The target was an antibiotic biosynthesis monooxygenase from Geothrix, or possibly one domain of it. Its binding site was a largely hydrophobic surface where a helical stretch lay beside a β-strand.

Target sequence: MRPSPKSSVKVMSALLTARPEKQEEFLQTLQSLKHDIQQQSGCLECTIGQEASGGPEFFIFVVWKDLAHLEAHLDSEAFRILLGATSVLTAPAGFRFIAADSAFSPQGFLGRNRRAVS

Starting design, a 66-residue minibinder: MKIENLIKLIKHLVKLQDEGPIYFEIIIGGGEVKEPEIKVKSDKMTEKEAEEYVKELIKELEEENQ

Structure prediction before any mutation:
Amino acid sequence: MRPSPKSSVKVMSALLTARPEKQEEFLQTLQSLKHDIQQQSGCLECTIGQEASGGPEFFIFVVWKDLAHLEAHLDSEAFRILLGATSVLTAPAGFRFIAADSAFSPQGFLGRNRRAVS
Amino acid sequence: MKIENLIKLIKHLVKLQDEGPIYFEIIIGGGEVKEPEIKVKSDKMTEKEAEEYVKELIKELEEENQ
């Protein structure tokens, strides 16, 4: 039996609700992290989005080529900054880690009701 | 829990995903520093077995820092 696909990608996602008074600062932090994460080897996708209403809810969605590239990201300063930024949230954040088929699409996963922030 | 141990814990869990279908979610933030809550779902272990596995792994990681 083969418990995992040989070409699976590694996905990390989180829903993040910032304190309203920190919302602009938090968005700027996520935009900076997106830039840094996109430069890391093996990053296939990095999407940061905000609830369509413009409220304090944000999401981050990152796809890595394989385990080794995800592990390198976990050791990076960008990931430490992301973890540290959770201190400005109104509630604990759920960070989800998923092994997925290499045909995985963030647009299909995130749905059409959310807007990406560039 | 120290951030270095949290990162090591995450690395252990993502390696398990290569061995079979396993999902995990780590709950972080929202106040004082507390032990992260870890939810694991797997065909290979019950919820109780997963909780015990995570507890033992955290203990081992904390002992490595001494």
């Amino acid at each position: 039996m083969r418990p995992s696909p040989k070409s699976s990608v590694k996905v990390m996602s989180a829903l993040l609700t910032a304190r309203p008074e920190k919302q602009e600062e938090f968005l700027q932090t996520l935009q900076s992290l997106k830039h840094d994460i996109q430069q890391q080897s093996g990053c296939l996708e990095c999407t940061i989005g905000q609830e369509a209403s413009g409220g304090p809810e944000f999401f981050i969605f990152v796809v890595w080529k394989d385990l080794a590239h995800l592990e390198a990201h976990l050791d990076s300063e960008a990931f430490r900054i992301l973890l540290g930024a959770t201190s400005v949230l109104t509630a604990p954040a759920g960070f989800r880690f998923i092994a997925a088929d290499s045909a995985f699409s963030p647009q299909g996963f995130l749905g059409r009701n959310r807007r990406a922030v560039s | 829990m120290k951030i270095e141990n949290l990162i090591k814990l995450i690395k252990h869990l993502v390696k398990l995903q290569d061995e079979g279908p396993i999902y995990f979610e780590i709950i972080i933030g929202g106040g004082e520093v507390k032990e992260p809550e870890i939810k694991v779902k797997s065909d290979k272990m019950t919820e109780k077995e997963a909780e015990e596995y995570v507890k033992e792994l955290i203990k081992e990681l904390e002992e490595e820092n001494q």

The binder's first helix lay against target Leu67, Leu70, Leu74, Phe79 and Leu83, with salt bridges to target Lys10, Glu71, Asp75 and Arg80. Its first strand paired with the target's strand through backbone hydrogen bonds to Ala93, Phe95 and Phe97.

All structures were computed, and every statement about binding is a prediction from a modeled interface, not a measurement. Each step made one or more swaps in the binder and compared the variant with the parent, the best design up to then. Swaps were carried forward only when the prediction improved.

## Step 1: D18S

Binder Asp18, in the first helix, formed a salt bridge with target Lys10 and touched Leu67. The binder bearing D18S was predicted to perform like the parent. Ser18 hydrogen-bonded to Lys10 but left Leu67, and binder Tyr23 lost contact with target Arg96. A neutral polar group apparently served about as well as a charge here.

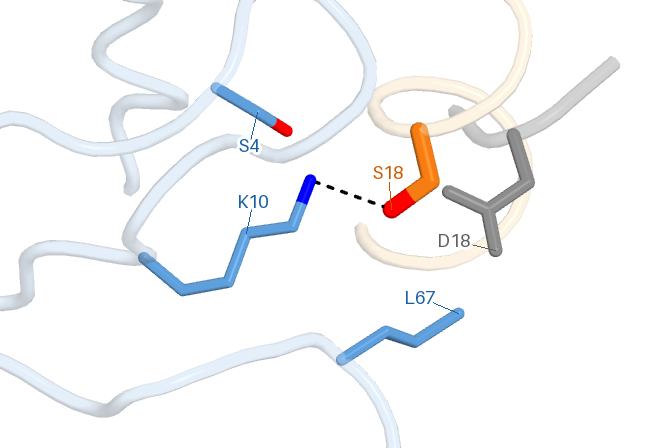
D18S near target Ser4, Lys10 and Leu67, with the old side chain in gray, the new one in orange and target residues in blue. Here and below, any dashes link polar atoms that lie close in one sampled model; the discussion ignores those that don't recur across predictions.

## Step 2: E4R

Binder Glu4, early in the same helix, formed a salt bridge with target Arg80. The modeled E4R complex held together about as tightly as the parent's. Arg4 made no lasting contact with the target. Since reversing the charge had no clear cost, this bridge probably contributed little.

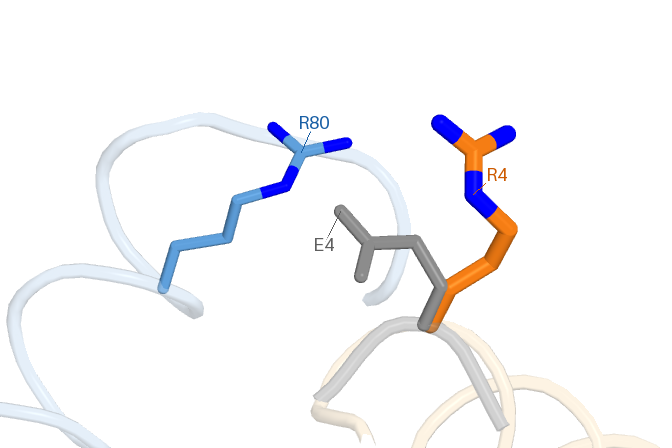
E4R beside target Arg80.

## Step 3: G20I

Binder Gly20 sat in the loop between the first helix and strand, with no persistent target contact. The G20I variant was predicted to bind more tightly and became the parent. Ile20 did not engage the target either, but the backbone of binder Val14 gained a hydrogen bond to target Lys10, and binder Ile26 reached Phe97. The branched side chain may have restrained the loop, though the contacts did not establish a cause.

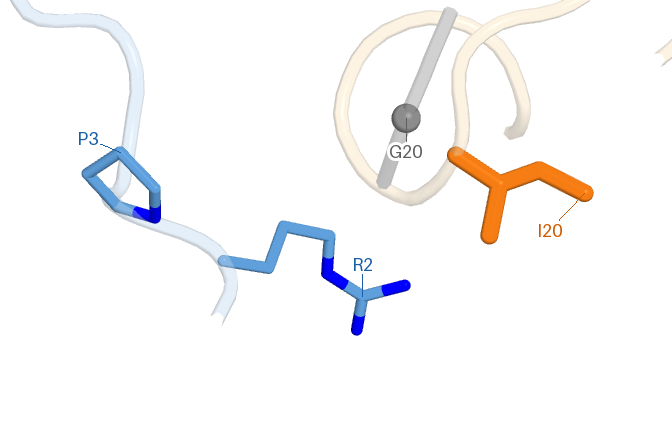
G20I with target Arg2 and Pro3.

## Step 4: I7Y+K11R

In the first helix, binder Ile7 rested against target Leu74, Phe79 and Arg80, while Lys11 touched Leu74 and formed a salt bridge with Asp75. The binder bearing I7Y+K11R matched the parent in the prediction. Tyr7 lay against Phe79 and Leu83, and Arg11 touched Glu71 and kept the Asp75 bridge. Elsewhere, binder Val14, Tyr23 and Ile28 lost packing against target Phe97, Arg96 and Thr86, respectively. The larger side chains seemed to redistribute contacts without net benefit.

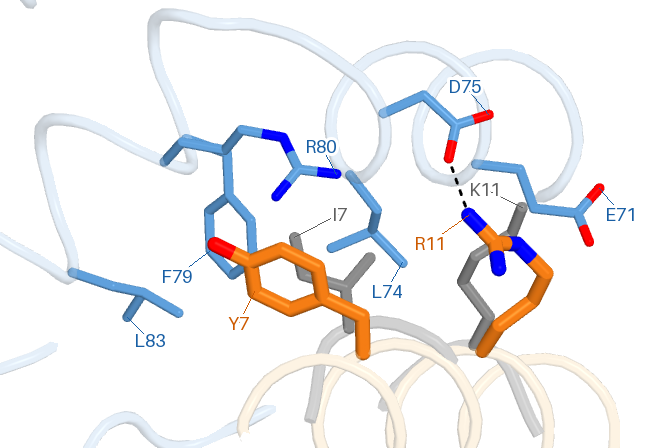
I7Y+K11R among target Glu71, Leu74, Asp75, Phe79, Arg80 and Leu83.

## Step 5: K55E

Binder Lys55, in the second helix, lay outside the interface. The K55E complex was computed to be about as tight as the parent's. Glu55 also stayed clear of the target, which likely explained why the charge reversal made little difference.

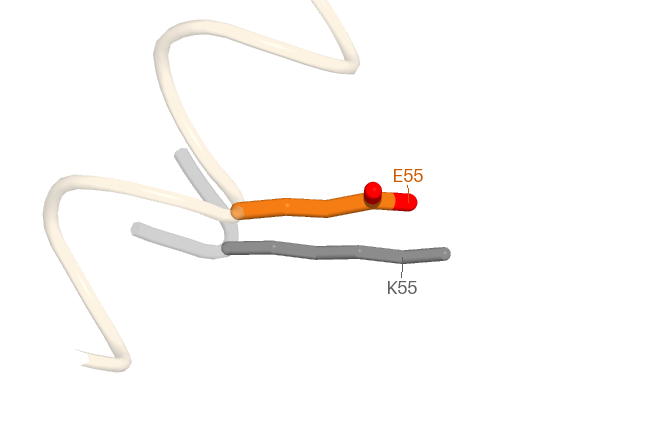
K55E, with no target residue close enough to be drawn.

## Step 6: F24Y

Binder Phe24, in the first strand, met target Phe97 through both a backbone hydrogen bond and side-chain packing. The F24Y variant was predicted to bind less tightly than the parent. Tyr24 kept the hydrogen bond but lost the packing. The added hydroxyl probably suited this nonpolar spot poorly and shifted the ring away from its partner.

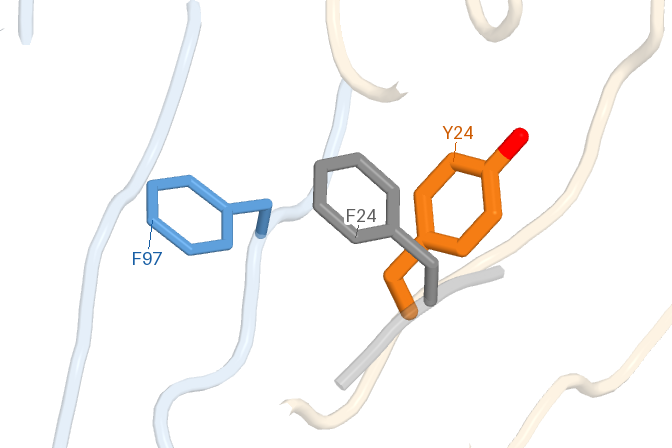
F24Y beside target Phe97.

## Step 7: E19D

Binder Glu19, at the end of the first helix, had no regular partner on the target. The binder bearing E19D was predicted to perform on a par with the parent. Asp19 found no partner either, and binder Ile26 lost contact with target Phe97. Shortening a side chain outside the interface while keeping its charge appeared to matter little.

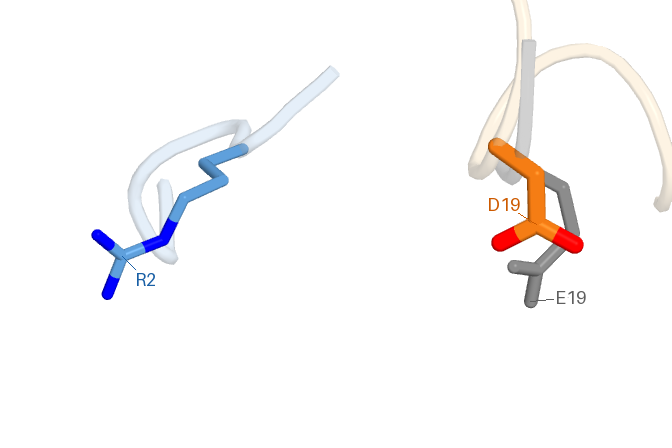
E19D with target Arg2.

## Step 8: I20V+I28K

Binder Ile20 made no lasting target contact. Ile28, in the first strand, nestled against target Leu83, Thr86 and Phe95 and shared a backbone hydrogen bond with Ala93. The modeled I20V+I28K complex was weaker than the parent's.

Val20 remained out of contact. Lys28 kept Leu83 and the Ala93 bond and hydrogen-bonded to Ser87, but lost Thr86 and Phe95. Binder Gly30 also lost its backbone bond to target Thr86. Placing a charge in a hydrophobic patch was the likelier cause, although neither swap was tested alone.

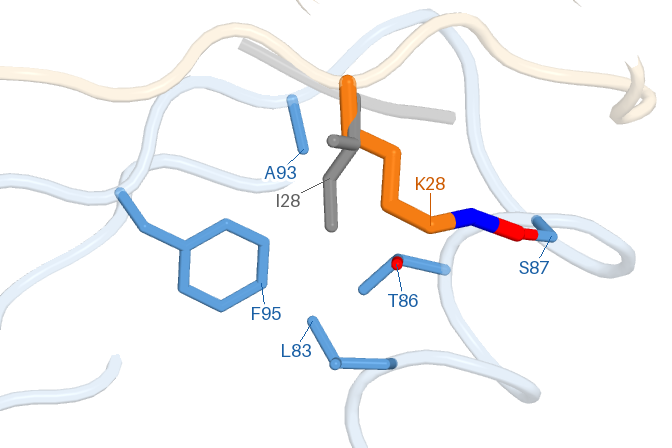
I28K among target Leu83, Thr86, Ser87, Ala93 and Phe95.

## Step 9: K11L+E25Q

Binder Lys11 touched target Leu74 and paired with Asp75, while Glu25, in the first strand, lay against Gly94 and Arg96 and formed a salt bridge with the latter. The K11L+E25Q variant was predicted to bind about as tightly as the parent. Leu11 contacted Glu71 and Leu74, Gln25 still lay against Arg96, and binder Ile26 lost target Phe97. Both salt bridges were gone, suggesting that packing could suffice at these positions.

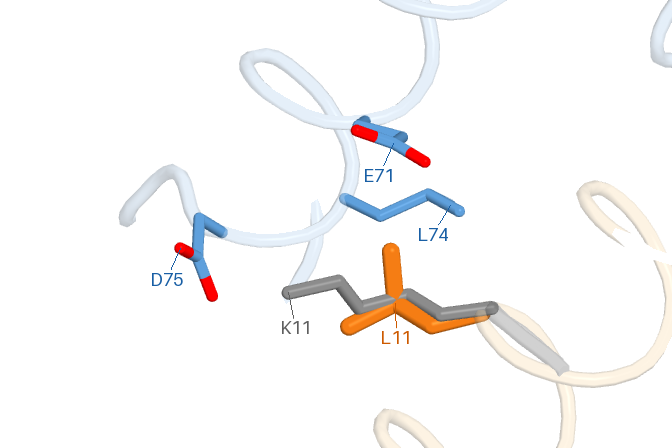
K11L with target Glu71, Leu74 and Asp75.

## Step 10: Y23I+E32G

Binder Tyr23, in the first strand, lay against target Arg96 and hydrogen-bonded to it. Glu32, in the loop after that strand, did not engage the target. The binder bearing Y23I+E32G outperformed the parent in the prediction, and both swaps were carried forward.

Ile23 gave up the hydrogen bond but contacted both Arg96 and Ile98, while Gly32 stayed out of contact. Binder Ile26 and Ile28 lost packing against target Phe97 and Thr86, respectively. Isoleucine suits a strand and offered a nonpolar partner for Ile98, but added loop flexibility from glycine could also have helped.

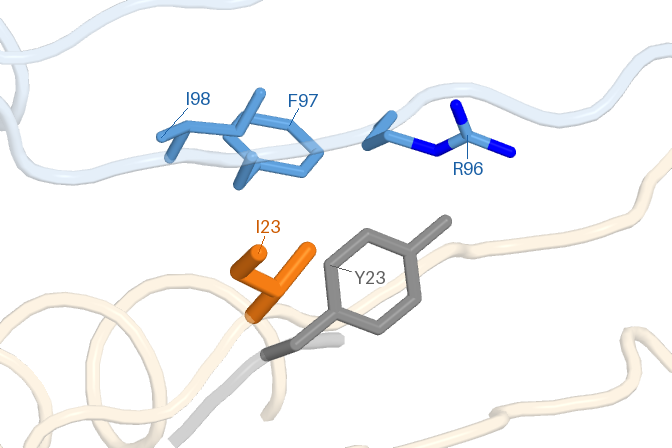
Y23I beside target Arg96, Phe97 and Ile98.

## Step 11: V14Y

Binder Val14, in the first helix, sat among target Leu67, Leu70 and Phe97, with its backbone hydrogen-bonded to target Lys10. The V14Y complex was computed to be far weaker than the parent's.

Tyr14 kept the hydrophobic neighbors, leaned on Lys10 in place of the backbone bond, and hydrogen-bonded to the backbone of target Val11. Binder Gln17 and Ile26 gained packing, but Ile7 lost target Arg80 and Gly30 lost its bond to target Thr86. The ring was probably too large for the pocket and disturbed the fit farther along the interface.

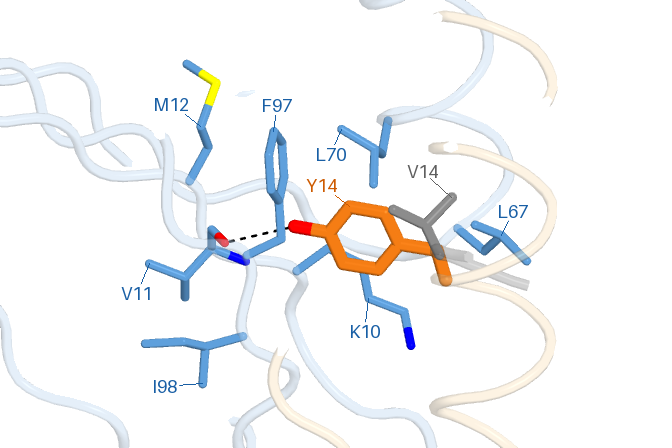
V14Y among target Lys10, Val11, Met12, Leu67, Leu70, Phe97 and Ile98.

## Step 12: I10F

Binder Ile10, in the first helix, fitted against target Leu74, Phe79 and Phe97. The I10F variant was predicted to bind less tightly than the parent. Phe10 kept those neighbors and reached Leu83 and Phe95, and some packing appeared elsewhere. However, binder Ile7 lost target Leu74, Lys15 lost Leu67, and Val14 lost its bond to target Lys10. The extra bulk may have unsettled the helix, so that touching more residues did not mean fitting better.

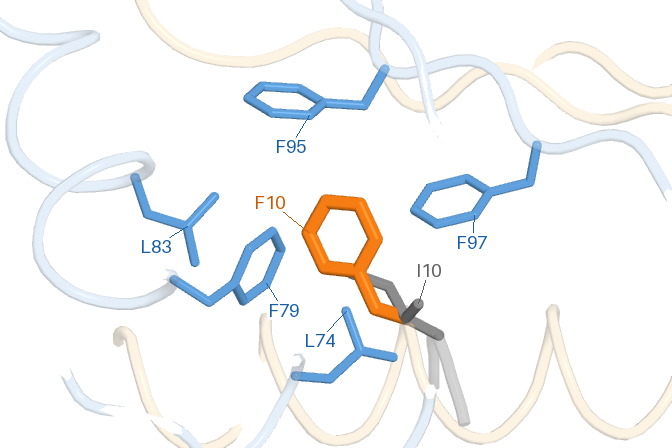
I10F among target Leu74, Phe79, Leu83, Phe95 and Phe97.

## Step 13: E25G

Binder Glu25 lay across target Gly94 and Arg96 and formed a salt bridge with Arg96. The binder bearing E25G was predicted to fall far short of the parent. Gly25 only grazed Phe95 and Arg96, and the binder shifted on the target. Binder Gln17, Ile23 and Gly30 lost their contacts with target Ala99, Arg96 and Thr86, respectively.

Because glutamine had been tolerated here in step 9, the lost charge was an unlikely explanation. Glycine more probably removed needed packing and loosened the strand.

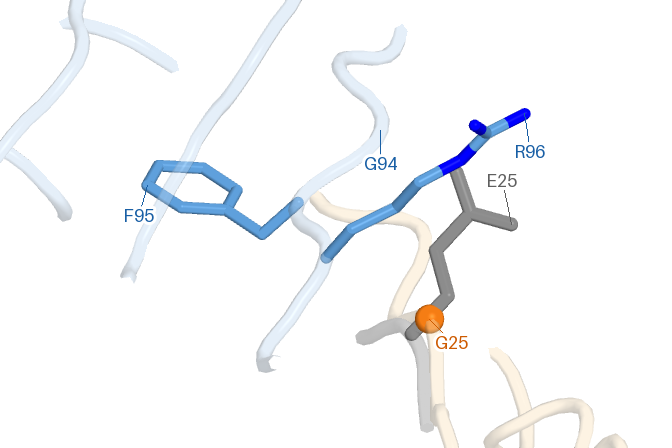
E25G beside target Gly94, Phe95 and Arg96.

## Step 14: I23V

Binder Ile23 rested on target Arg96 and Ile98. The modeled I23V complex was about as tight as the parent's. Val23 kept Ile98 but no longer reached Arg96. A smaller β-branched residue thus seemed sufficient, and this position's contact with Arg96 dispensable.

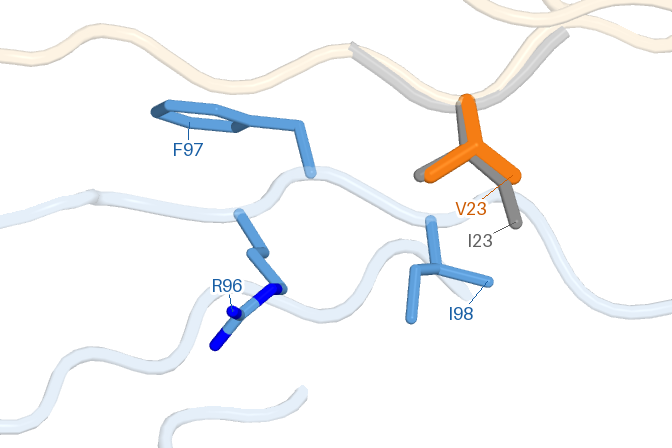
I23V beside target Arg96, Phe97 and Ile98.

## Step 15: Q17F

Binder Gln17, late in the first helix, hydrogen-bonded to the backbone of target Phe97 and touched Ala99. The Q17F variant had about the same predicted affinity as the parent. Phe17 replaced the bond with packing across target Lys10, Phe97, Ile98 and Ala99. Binder Val14 moved from target Lys10 and Phe97 toward Leu74, Ile7 lost Leu74, and Asp18 and Ile28 gained packing. The gains and losses apparently offset one another.

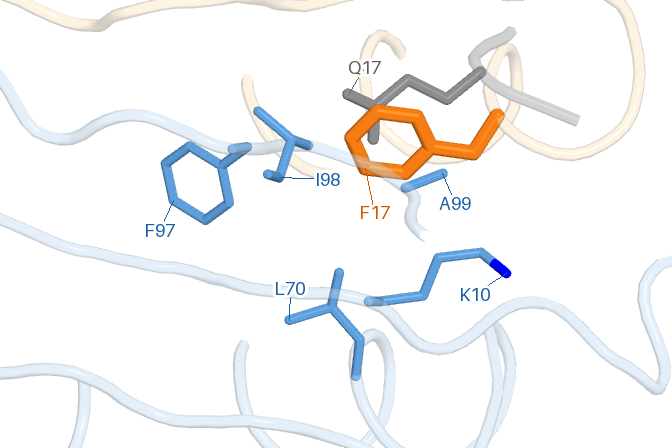
Q17F among target Lys10, Leu70, Phe97, Ile98 and Ala99.

## Step 16: G31A

Binder Gly31, in the loop after the first strand, only brushed target Leu89. The binder bearing G31A was predicted to perform like the parent. Ala31 made glancing contact with Leu89 and Thr90, probably too light for the added methyl group to matter.

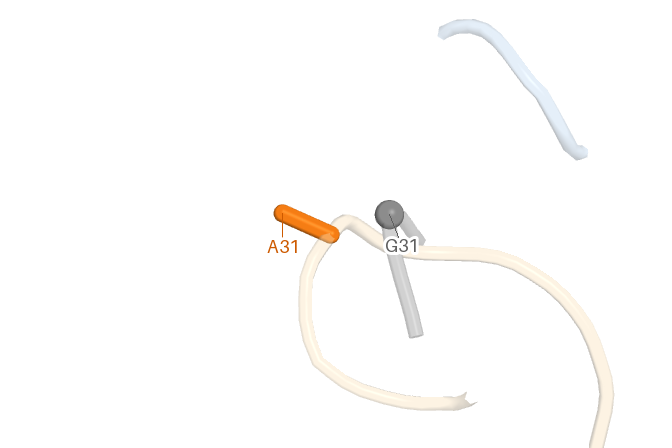
G31A, with no target residue near enough to be shown.

## Step 17: V14F

Binder Val14 occupied the pocket of target Leu67, Leu70 and Phe97, and its backbone bonded to target Lys10. The V14F complex was computed to be weaker than the parent's. Phe14 touched all of these residues but lost the hydrogen bond, while binder Lys11, Gln17 and Ile26 gained contacts.

As with tyrosine, binder Ile7 lost target Arg80 and Gly30 lost its bond to target Thr86. The shared pattern pointed to ring size as the problem, with tyrosine's hydroxyl perhaps adding to the predicted penalty.

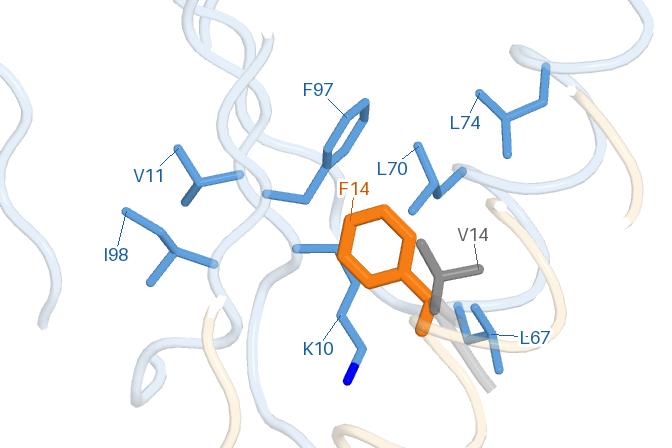
V14F among target Lys10, Val11, Leu67, Leu70, Leu74, Phe97 and Ile98.

## Step 18: K34E

Binder Lys34, in the loop after the first strand, had no lasting contact with the target. The K34E variant was predicted to bind more tightly and became the parent. Glu34 also made no direct contact, but binder Val33 settled against target Leu83 and Ile28 regained Thr86, while Gly30 lost its backbone bond to Thr86. The charge reversal may have repositioned the loop, although the contacts did not show how.

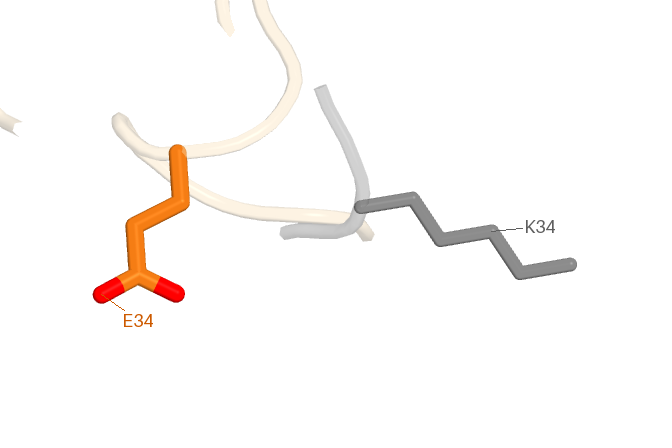
K34E, with the old binder laid onto the new pose and no target residue close enough to be drawn.

## The resulting design

The best design carried G20I+Y23I+E32G+K34E. It was predicted to bind far better than the starting design, and its interface was modeled with confidence.

Final sequence: MKIENLIKLIKHLVKLQDEIPIIFEIIIGGGGVEEPEIKVKSDKMTEKEAEEYVKELIKELEEENQ

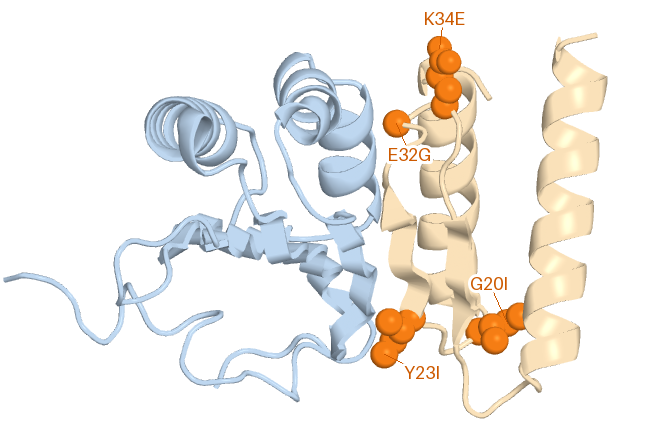
The whole final complex, with the target in pale blue, the binder in pale orange and side chains that differ from the start as orange spheres.

The predictions favored a binder that paired a strand with the target's strand and laid a helix over the neighboring hydrophobic surface. Binder Phe24, Ile26 and Ile28 supplied the backbone bonds to target Phe97, Phe95 and Ala93. The preferred side chains along this strand were isoleucine or valine at 23 against target Ile98, phenylalanine at 24, glutamate or glutamine at 25 across Arg96, and probably a hydrophobic residue at 28.

On the helix, the predictions favored compact aliphatic residues, with binder Ile10 against target Leu74, Phe79 and Phe97, and Val14 against Leu67, Leu70 and Phe97. Binder positions 4, 7, 11, 17 and 18 were more permissive, and none of the salt bridges tested appeared essential. Loop positions also mattered without touching the target, with isoleucine favored at 20 and glutamate at 34. The choices to avoid, by these predictions, were aromatic rings at binder positions 10 and 14, tyrosine at 24, glycine at 25 and probably lysine at 28.